# Nanobody substitutions at the interface with a STAS/SEC14 domain-containing protein

The target is the STAS/SEC14 domain-containing protein from Adhaeribacter rhizoryzae.

Target sequence: MPLKIWKEEGRYLLMINTASIKLIFADEVLQISIDSTKSLLRLTWQQHPNSTDYRRGYQQAIQVALDTNTKYWLTDARQVLYLPFSDQHWMYAQLFPLLERGQLLKFAILMHPETFMTTDKAPLAENVAQPLSLKKPFTMDLFLDQPSALAWLLQDA

Starting nanobody, numbered sequentially along the chain: QVQLVESGGGLVQAGGSLRLSCAASGSLSKFVILGWYRQAPGKQRELVAVIIKGLGTAYADSVEGRSTISSDNAKNTVYLQLSSLKPEDTAVYYCNALSRFSINNPDADDYWGQGTQVTVSS

Computed backbone of the complex, before any changes:
Amino acid sequence: MPLKIWKEEGRYLLMINTASIKLIFADEVLQISIDSTKSLLRLTWQQHPNSTDYRRGYQQAIQVALDTNTKYWLTDARQVLYLPFSDQHWMYAQLFPLLERGQLLKFAILMHPETFMTTDKAPLAENVAQPLSLKKPFTMDLFLDQPSALAWLLQDA
Amino acid sequence: QVQLVESGGGLVQAGGSLRLSCAASGSLSKFVILGWYRQAPGKQRELVAVIIKGLGTAYADSVEGRSTISSDNAKNTVYLQLSSLKPEDTAVYYCNALSRFSINNPDADDYWGQGTQVTVSS
């Protein structure tokens, strides 16, 4: 289905069919969009990021998720070929506590198979950030294909 | 550093067709949004059609069903095919490319061509 253009306050926004998908940010490394009809934020890594771009991209997307009261998050990380332990630790120690301040219910990550095999999954088995677990935890899981990730994310919507 | 040059404009009778071309001086692969805009005399510039990397194509309501935007990465060229042309399609048509988009700072990293005139006679 083709996208639809709409203009608001001198800016152009995109719609797909009857759904409202807003493109928030895009460059060579990163794309962030919101589907407000599903309360879904999508972060797509368009190529393998360095650690600076990785952390900046997630921080940018978190602000979007908080501002829009996002319930469901999909990161498409199939272009991320490896994830340094320091970035994994940063995600659990710094990123996830910020997300727990919002309305998030589920966080899915689509991973490249090799990255999936080398990712430390112990924090994911607990389904919350450690040791900074807050009162409003979200659940998260890793996936190798988009249909499985979307089915899991949206089963309670 | 990337230059965009439009061509293919001209005078055409109502009901006719034109194909506009936008040749880029470098690779299109760095761009996340490619588009065509138009501006008629005394009117604000308006979006006609856009390609968004990873998401697809979109068209203004005024040209939907009568236009097709496409790109040829091997030739570094963006196309706009217009058909069933009307006098109200008369405008200068501009090619536009963005290497970055931000809803908070739109147009921050965009490239524009100089435009090509399309005139549709009744």
């Amino acid at each position: 289905m083709p996208l639809k253009i709409w203009k608001e306050e001198g800016r152009y926004l995109l719609m797909i069919n009857t759904a409202s998908i807003k493109l928030i940010f895009a460059d060579e490394v990163l794309q962030i969009s919101i589907d407000s009809t599903k309360s879904l934020l999508r972060l797509t890594w368009q190529q393998h990021p360095n650690s600076t771009d990785y952390r900046r991209g997630y921080q940018q997307a978190i602000q979007v998720a908080l501002d829009t009261n996002t319930k469901y998050w999909l990161t498409d990380a199939r272009q991320v070929l490896y994830l340094p332990f320091s970035d994994q630790h940063w995600m659990y120690a710094q990123l996830f506590p910020l997300l727990e301040r919002g309305q998030l219910l589920k966080f899915a990550i689509l991973m490249h198979p090799e990255t999936f095999m080398t990712t430390d999954k112990a924090p994911l088995a607990e389904n919350v950030a450690q040791p900074l677990s807050l009162k409003k935890p979200f659940t998260m899981d890793l996936f190798l294909d988009q249909p499985s990730a979307l089915a899991w994310l949206l089963q309670d919507a | 550093q990337v230059q965009l040059v439009e061509s293919g404009g001209g005078l055409v009778q109502a009901g006719g067709s034109l194909r506009l071309s936008c040749a880029a001086s470098g690779s299109l692969s760095k761009f996340v949004i490619l588009g065509w805009y138009r501006q008629a005399p005394g009117k604000q510039r308006e979006l006609v059609a856009v390609i968004i990397k990873g998401l697809g194509t979109a068209y203004a309501d005024s040209v939907e069903g009568r236009s097709t935007i496409s790109s040829d990465n091997a030739k570094n060229t963006v196309y706009l095919q217009l058909s069933s042309l009307k006098p109200e399609d008369t405008a200068v048509y501009y090619c536009n490319a963005l290497s970055r988009f931000s809803i908070n700072n739109p147009d921050a990293d965009d490239y524009w061509g100089q435009g090509t005139q399309v005139t549709v006679s009744s």

All structures and binding outcomes described here come from computational prediction, and none is measured.

## CDR3 and the neighbouring target strand

The first candidate carries K53F in CDR2 and S102R in CDR3, and predicted affinity decreases relative to the starting design, which remains the reference. There, binder K53 makes a backbone hydrogen bond to target Q31, and binder S102 rests against target F25. The candidate cannot be placed reliably on the target, so it is unclear which of the bulky replacements is responsible.

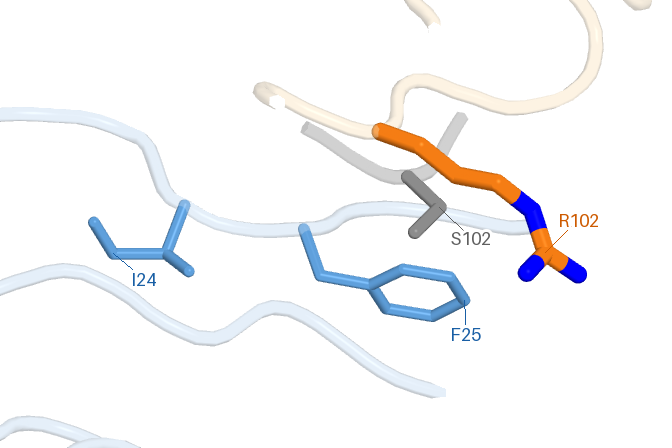
Binder S102R beside target I24 and F25, with the old side chain in gray, the new one in orange and target residues in blue. Dashes in these pictures mark polar contacts in a single prediction; a bond that most other predictions lack is treated as absent in the text.

Pairing Y59L with F101R is predicted to be severely damaging. Binder Y59 only grazes target L3 and I5, whereas binder F101 lies against target L23 and I24 and shares a main-chain hydrogen bond with target A26. No dependable binding mode emerges, plausibly because a charged arginine is costly to bury among these aliphatic side chains.

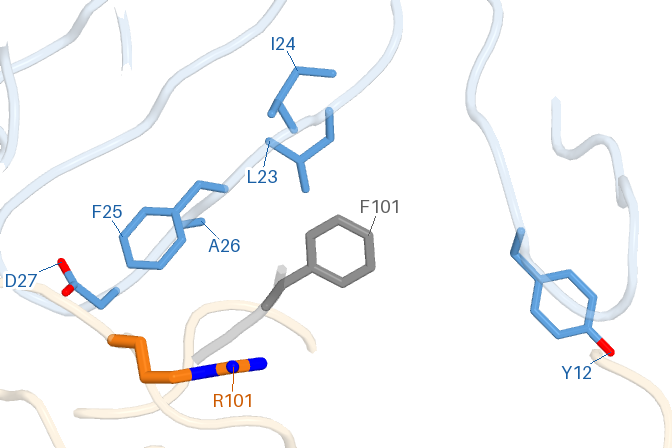
Binder F101R, overlaid on the earlier design's pose, with target Y12 and L23 to D27.

With F101M and I103V, predicted affinity falls sharply. In the reference, binder I103 contacts target L13 and I24, and its backbone hydrogen-bonds to target R11 and I24. Both replacements are hydrophobic, yet the modelled complex becomes uncertain. This suggests that shape matters too: methionine lacks the flat ring, and valine is one carbon smaller than isoleucine.

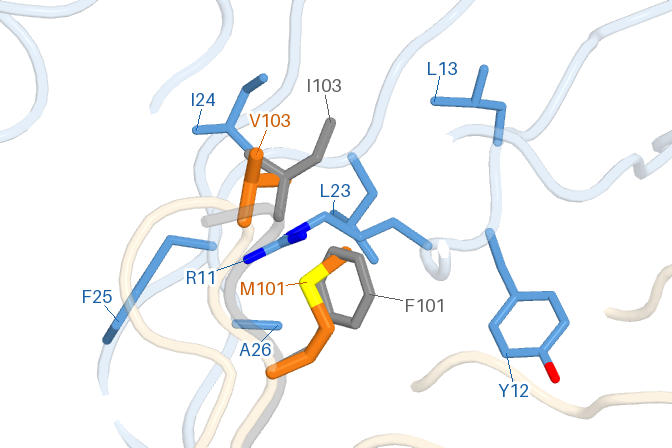
Binder F101M and I103V with target R11 to L13 and L23 to A26.

The double substitution F101D and S102D is predicted to diminish binding greatly. It puts two carboxylates where the reference meets the hydrophobic run of target L23, I24 and F25. Stripping water from these charges is probably unfavourable, although there is no trustworthy structure from which to read new contacts.

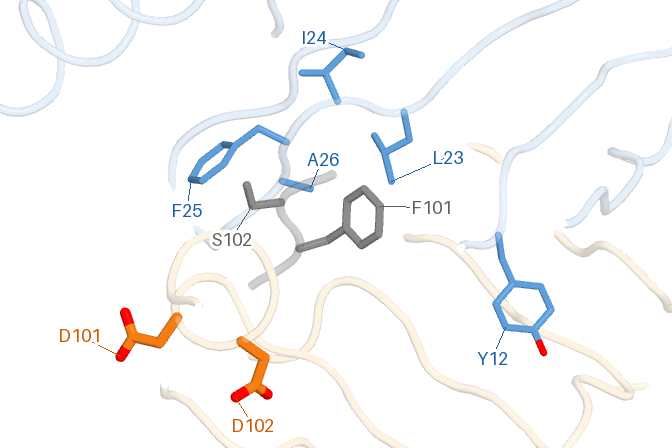
Binder F101D and S102D, overlaid on the earlier design's pose, with target Y12 and L23 to A26.

## CDR2 together with CDR3

When K53G and L55S are introduced, predicted affinity decreases steeply, and the binder's position is poorly defined. Both original residues engage target Q31, K53 through a backbone hydrogen bond and L55 through packing. Serine offers less packing surface and glycine adds flexibility, so either could loosen this part of CDR2.

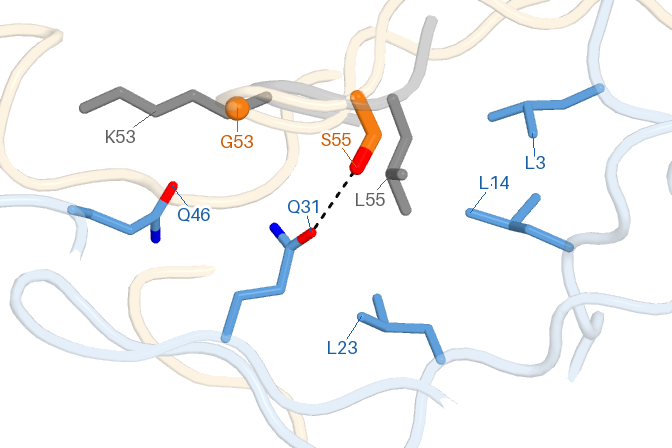
Binder L55S and K53G with target L3, L14, L23, Q31 and Q46.

Combining G54N with F101Y is predicted to boost binding greatly, and this candidate becomes the reference. Binder G54 has no stable partner, while N54 hydrogen-bonds to target Q46. Binder Y101 keeps the phenylalanine's contacts, adds packing against target Y12 and F25, and hydrogen-bonds to the backbone of target Y12. Elsewhere, binder I33 now meets target Y12, and binder Y37 hydrogen-bonds to target K7 and Y12. Tyrosine seems to suit a hydrophobic site with polar backbone groups within reach of its hydroxyl, but its contribution cannot be separated from that of N54.

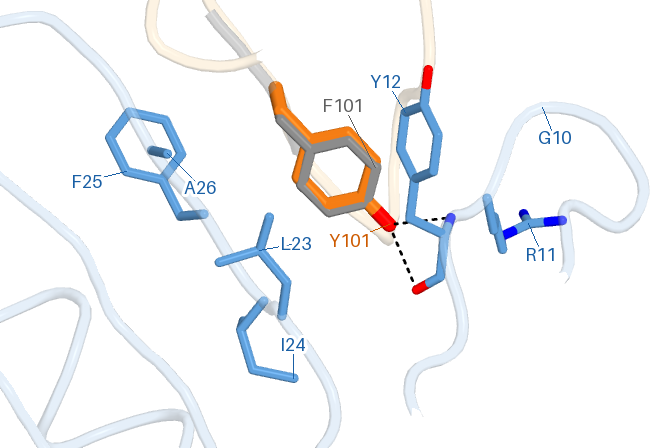
Binder F101Y with target G10 to Y12 and L23 to A26.

The next candidate contains T57M, R100M and Y101V, and its predicted affinity falls far below that of the reference. Binder T57 has only marginal contact with target L3, and binder R100 leans on target F25. Valine at 101 supplies neither the ring nor the hydroxyl of tyrosine, a likely cause, though the complex is too uncertain to confirm this.

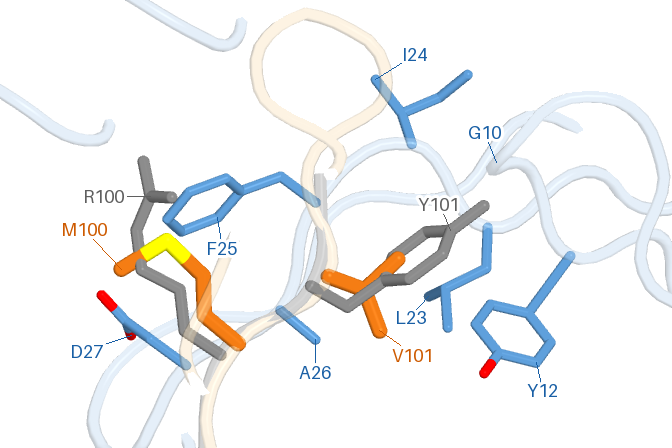
Binder Y101V and R100M with target G10, Y12 and L23 to D27.

Together, L55Y, Y59I and I103A are predicted to be strongly damaging. Binder Y55 keeps target Q31 and also reaches I16 and L23, but binder I59 loses the main-chain hydrogen bond of Y59 to target L3. Binder A103 stays paired with target I24 while losing R11, and the contacts of binder I33 and Y37 with target Y12 and K7 disappear. The extra packing at 55 apparently cannot offset these scattered losses.

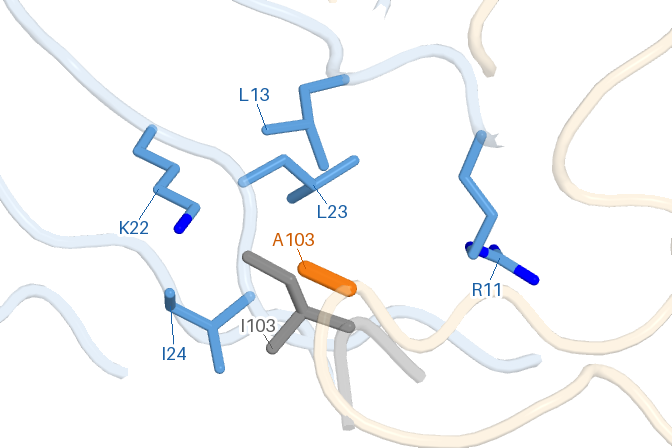
Binder I103A with target R11, L13 and K22 to I24.

With K53R and L98I, predicted affinity increases, and both substitutions are carried forward. Binder R53 repeats the lysine's backbone hydrogen bond to target Q31 and its packing against Q46. Binder I98 settles against target Y12, which L98 only brushes. Branching nearer the backbone may fit that ring better, although neither substitution is tested alone.

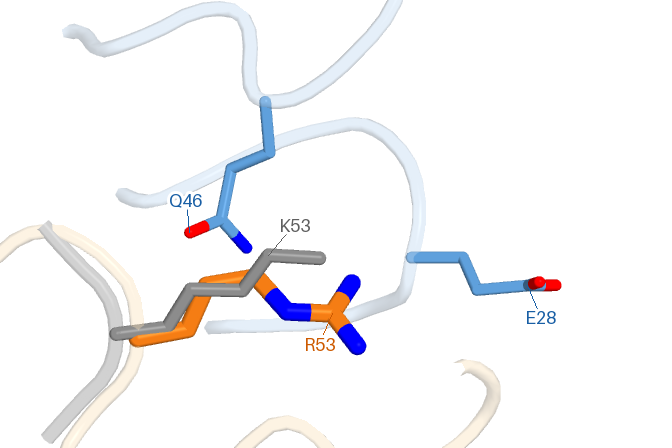
Binder K53R with target E28 and Q46.

## CDR1 and the residues around position 101

The pair S99T and Y101W is predicted to diminish binding. Either residue at 99 merely skims target A26, D27 and E28. Binder W101 retains target L23, I24 and A26 and reaches R11, but lacks the tyrosine's hydrogen bonds to the backbone of target Y12 and L23 and its packing against Y12 and F25. Binder S102 gains target F25, while binder I33, Y37 and V50 each lose a contact. A larger ring therefore seems a poor exchange for the hydroxyl.

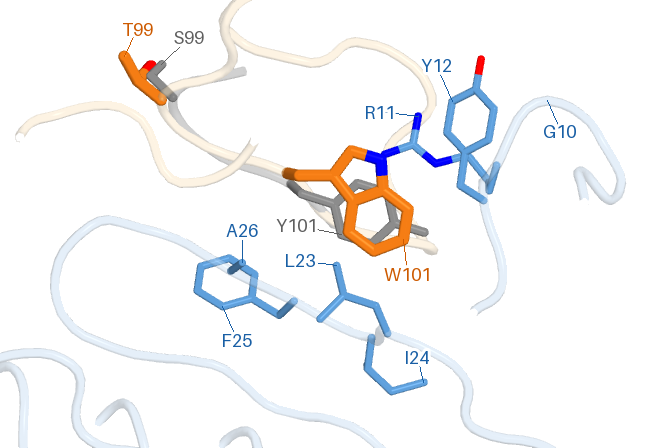
Binder Y101W and S99T with target G10 to Y12 and L23 to A26.

For V32P, S102D and N105D, the result is a large decrease in predicted affinity, with no reliable placement of the binder. In the reference, binder V32 sits against target A26 and D27, binder S102 lightly touches target I24 and F25, and binder N105 has no consistent partner. Two added negative charges or a more constrained CDR1 could be involved, but these contacts do not settle the cause.

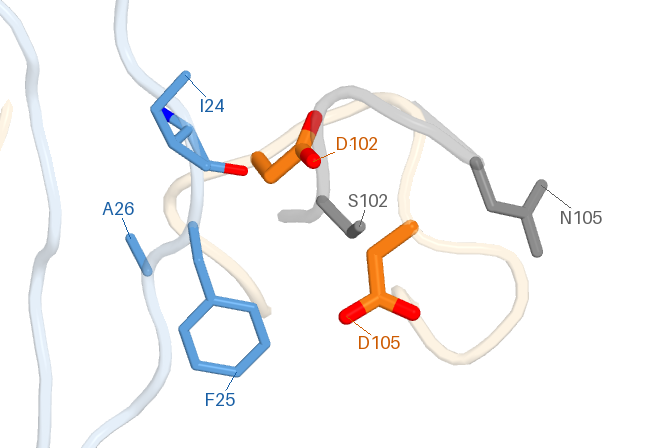
Binder S102D and N105D, overlaid on the earlier design's pose, with target I24, F25 and A26.

Introducing I33N with Y101V makes predicted affinity fall steeply. Binder I33 and Y101 both lie against target Y12 in the reference, and the replacements offer much less nonpolar surface. The binding mode is unresolved, as with the earlier Y101V candidate, which is consistent with valine being inadequate here.

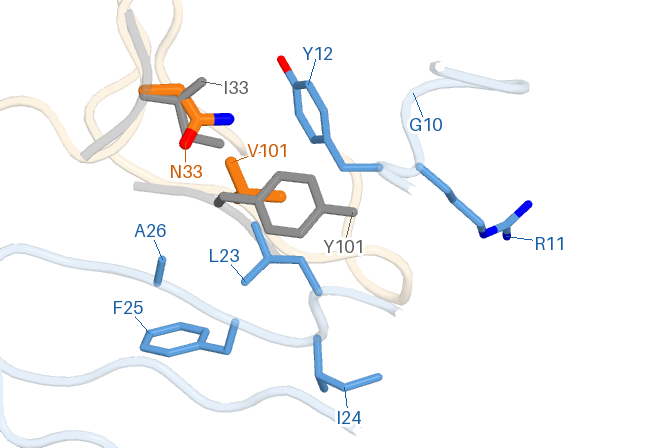
Binder Y101V and I33N, overlaid on the earlier design's pose, with target G10 to Y12 and L23 to A26.

A candidate bearing I98W and S102R shows a large fall in predicted affinity. Binder R102 packs against target F25, but binder W98 makes no lasting contact where I98 meets target Y12. The nanobody shifts, separating its I33 from target Y12 and breaking the hydrogen bonds of its Y37 to target K7 and Y12. Tryptophan may be too large for the space at 98, though arginine at 102 could also contribute.

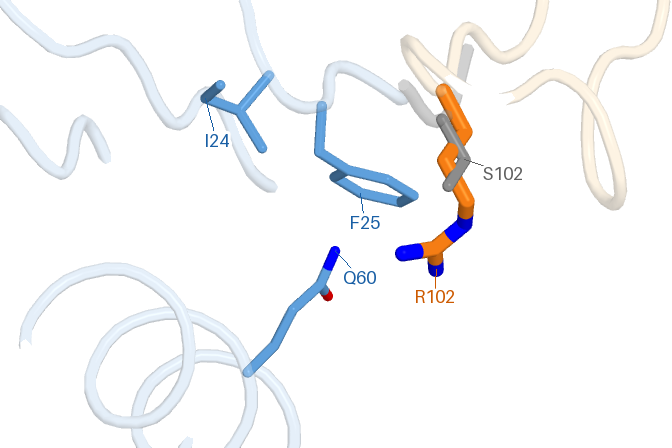
Binder S102R with target I24, F25 and Q60.

The combination of V32P, A58I and S102D is predicted to be advantageous and becomes the reference. Binder P32 keeps target A26 and D27, binder D102 packs against target F25, and binder I58 gives up the alanine's contacts with target L3 and I5. The nanobody again moves, and its I33 and Y37 lose the same partners as in the preceding candidate, so the contacts do not readily explain the gain. V32P and S102D fare much worse alongside N105D than alongside A58I, which shows how much the accompanying substitution matters.

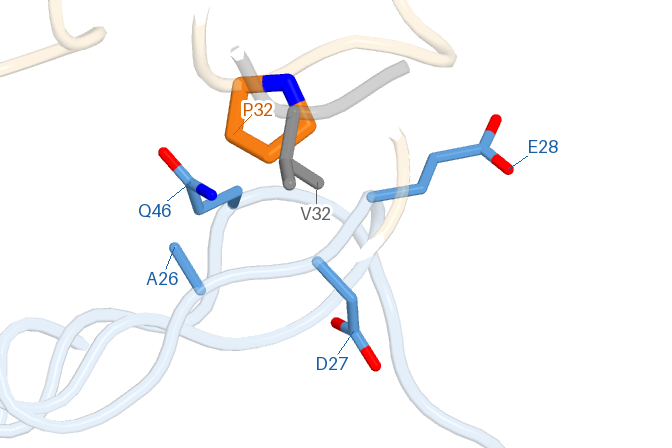
Binder V32P with target A26, D27, E28 and Q46.

After K30R and P32N, predicted affinity rises, and the reference takes on both substitutions. Binder K30 is at the fringe of target E28, and R30 has no regular partner. Binder N32 stays against target A26 and adds hydrogen bonds to target Q46 and the backbone of D27. Its amide can both donate and accept such bonds, making it the likelier contributor. The binding geometry also changes: binder I33 gains target I16 and L23, binder Y37 gains target I5, and binder Y101 loses its contact with target F25 and its hydrogen bond to the L23 backbone.

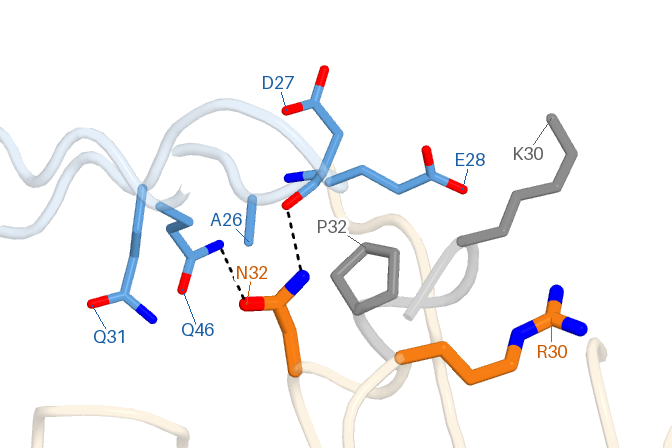
Binder P32N and K30R with target A26 to E28, Q31 and Q46.

## CDR3 from position 99 to 106

The substitutions S99G, Y101P and I103E are predicted to be highly damaging, and they leave the complex ill defined. Binder S99 is peripheral, but Y101 now hydrogen-bonds to the backbone of target L14 and I16, and binder I103 nestles against target M15, K22 and I24. These two residues also pair through their main chains with target A26 and I24, respectively. Proline lacks a backbone NH and could disrupt that pairing, while glutamate brings charge to a position used for packing.

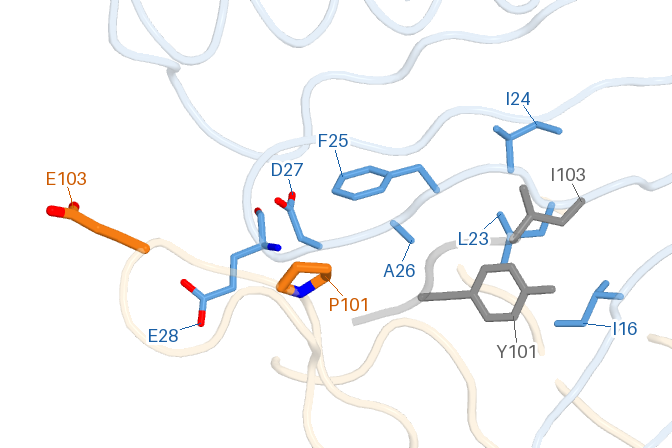
Binder Y101P and I103E, overlaid on the earlier design's pose, with target I16 and L23 to E28.

With Y101Q and I103V, predicted affinity decreases greatly. Both main-chain pairings survive, and binder Q101 still hydrogen-bonds to the backbone of target L14, but it loses the bond to I16 and the packing against L23 and I24. Binder V103 keeps target I24 and no longer reaches M15 or K22. Contacts in CDR1 and CDR2 also rearrange. Backbone pairing thus appears insufficient without side chains that fill the adjoining surface.

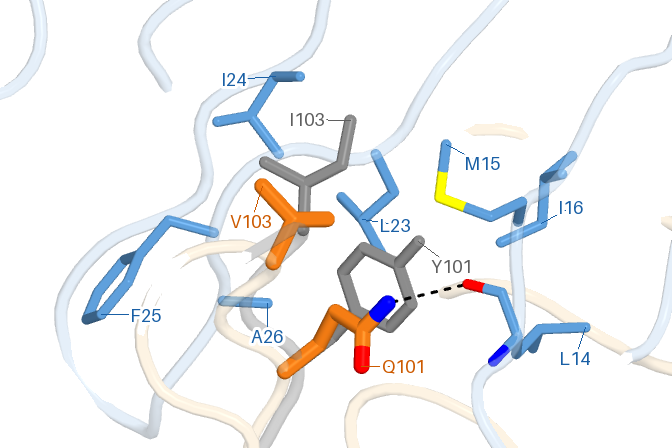
Binder Y101Q and I103V with target L14 to I16 and L23 to A26.

Joining D102L with P106M is predicted to diminish binding sharply. Binder L102 contacts target F25, as the aspartate does. Binder M106 meets target W6, abandoning the proline's packing and main-chain hydrogen bond with target L14. Binder R45 also loses its hydrogen bond to target Y12, and CDR2 exchanges some partners. Proline may hold CDR3 in a shape suited to the target strand, although loss of the charge at 102 could matter as well.

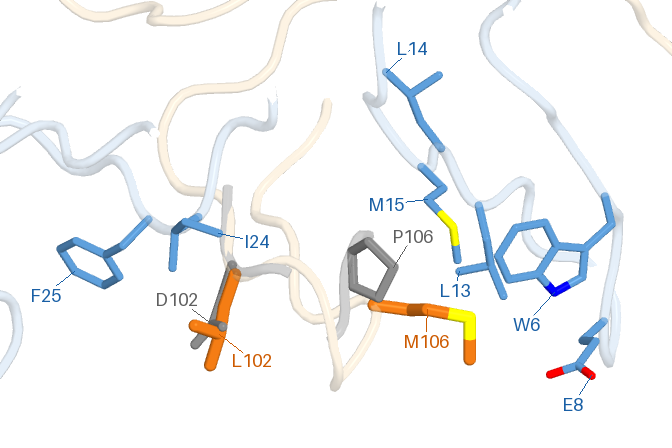
Binder P106M and D102L with target W6, E8, L13 to M15, I24 and F25.

## The whole interface

The best design overall is the reference obtained with K30R and P32N. It differs from the starting nanobody by K30R, V32N, K53R, G54N, A58I, L98I, F101Y and S102D. Its predicted affinity is far higher, and its interface is modelled with confidence.

Final sequence: QVQLVESGGGLVQAGGSLRLSCAASGSLSRFNILGWYRQAPGKQRELVAVIIRNLGTIYADSVEGRSTISSDNAKNTVYLQLSSLKPEDTAVYYCNAISRYDINNPDADDYWGQGTQVTVSS

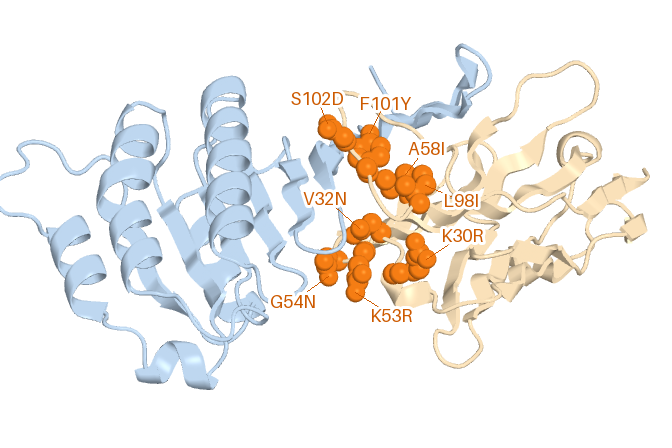
The whole final complex, with the target in pale blue, the binder in pale orange and side chains that differ from the start as orange spheres.

The predictions favour a CDR3 that pairs its backbone with two target strands: binder Y101 and I103 with target A26 and I24, and binder P106 and A108 with target L14 and Y12. The preferred side chains are tyrosine at 101, offering both a ring and a hydroxyl, a full-sized isoleucine at 103, and proline at 106. Salt bridges flank this core, from binder R100 to target D27 and from binder D107 to target R11.

Around it, the favoured design directs polar N32, R53 and N54 at target Q46. Aliphatic binder residues I33, I52, L55 and I58 cover a surface that includes target L3, L14, I16, I21 and L23, while framework Y37, R45, L47 and W112 engage target L3, I5 and Y12.

The predictions argue against removing or enlarging the ring at binder position 101, shrinking or charging 103, and placing tryptophan at 98 or arginine at 102, whereas aspartate at 102 depends on its context. Because every candidate combines substitutions, each of these single-position preferences remains an inference.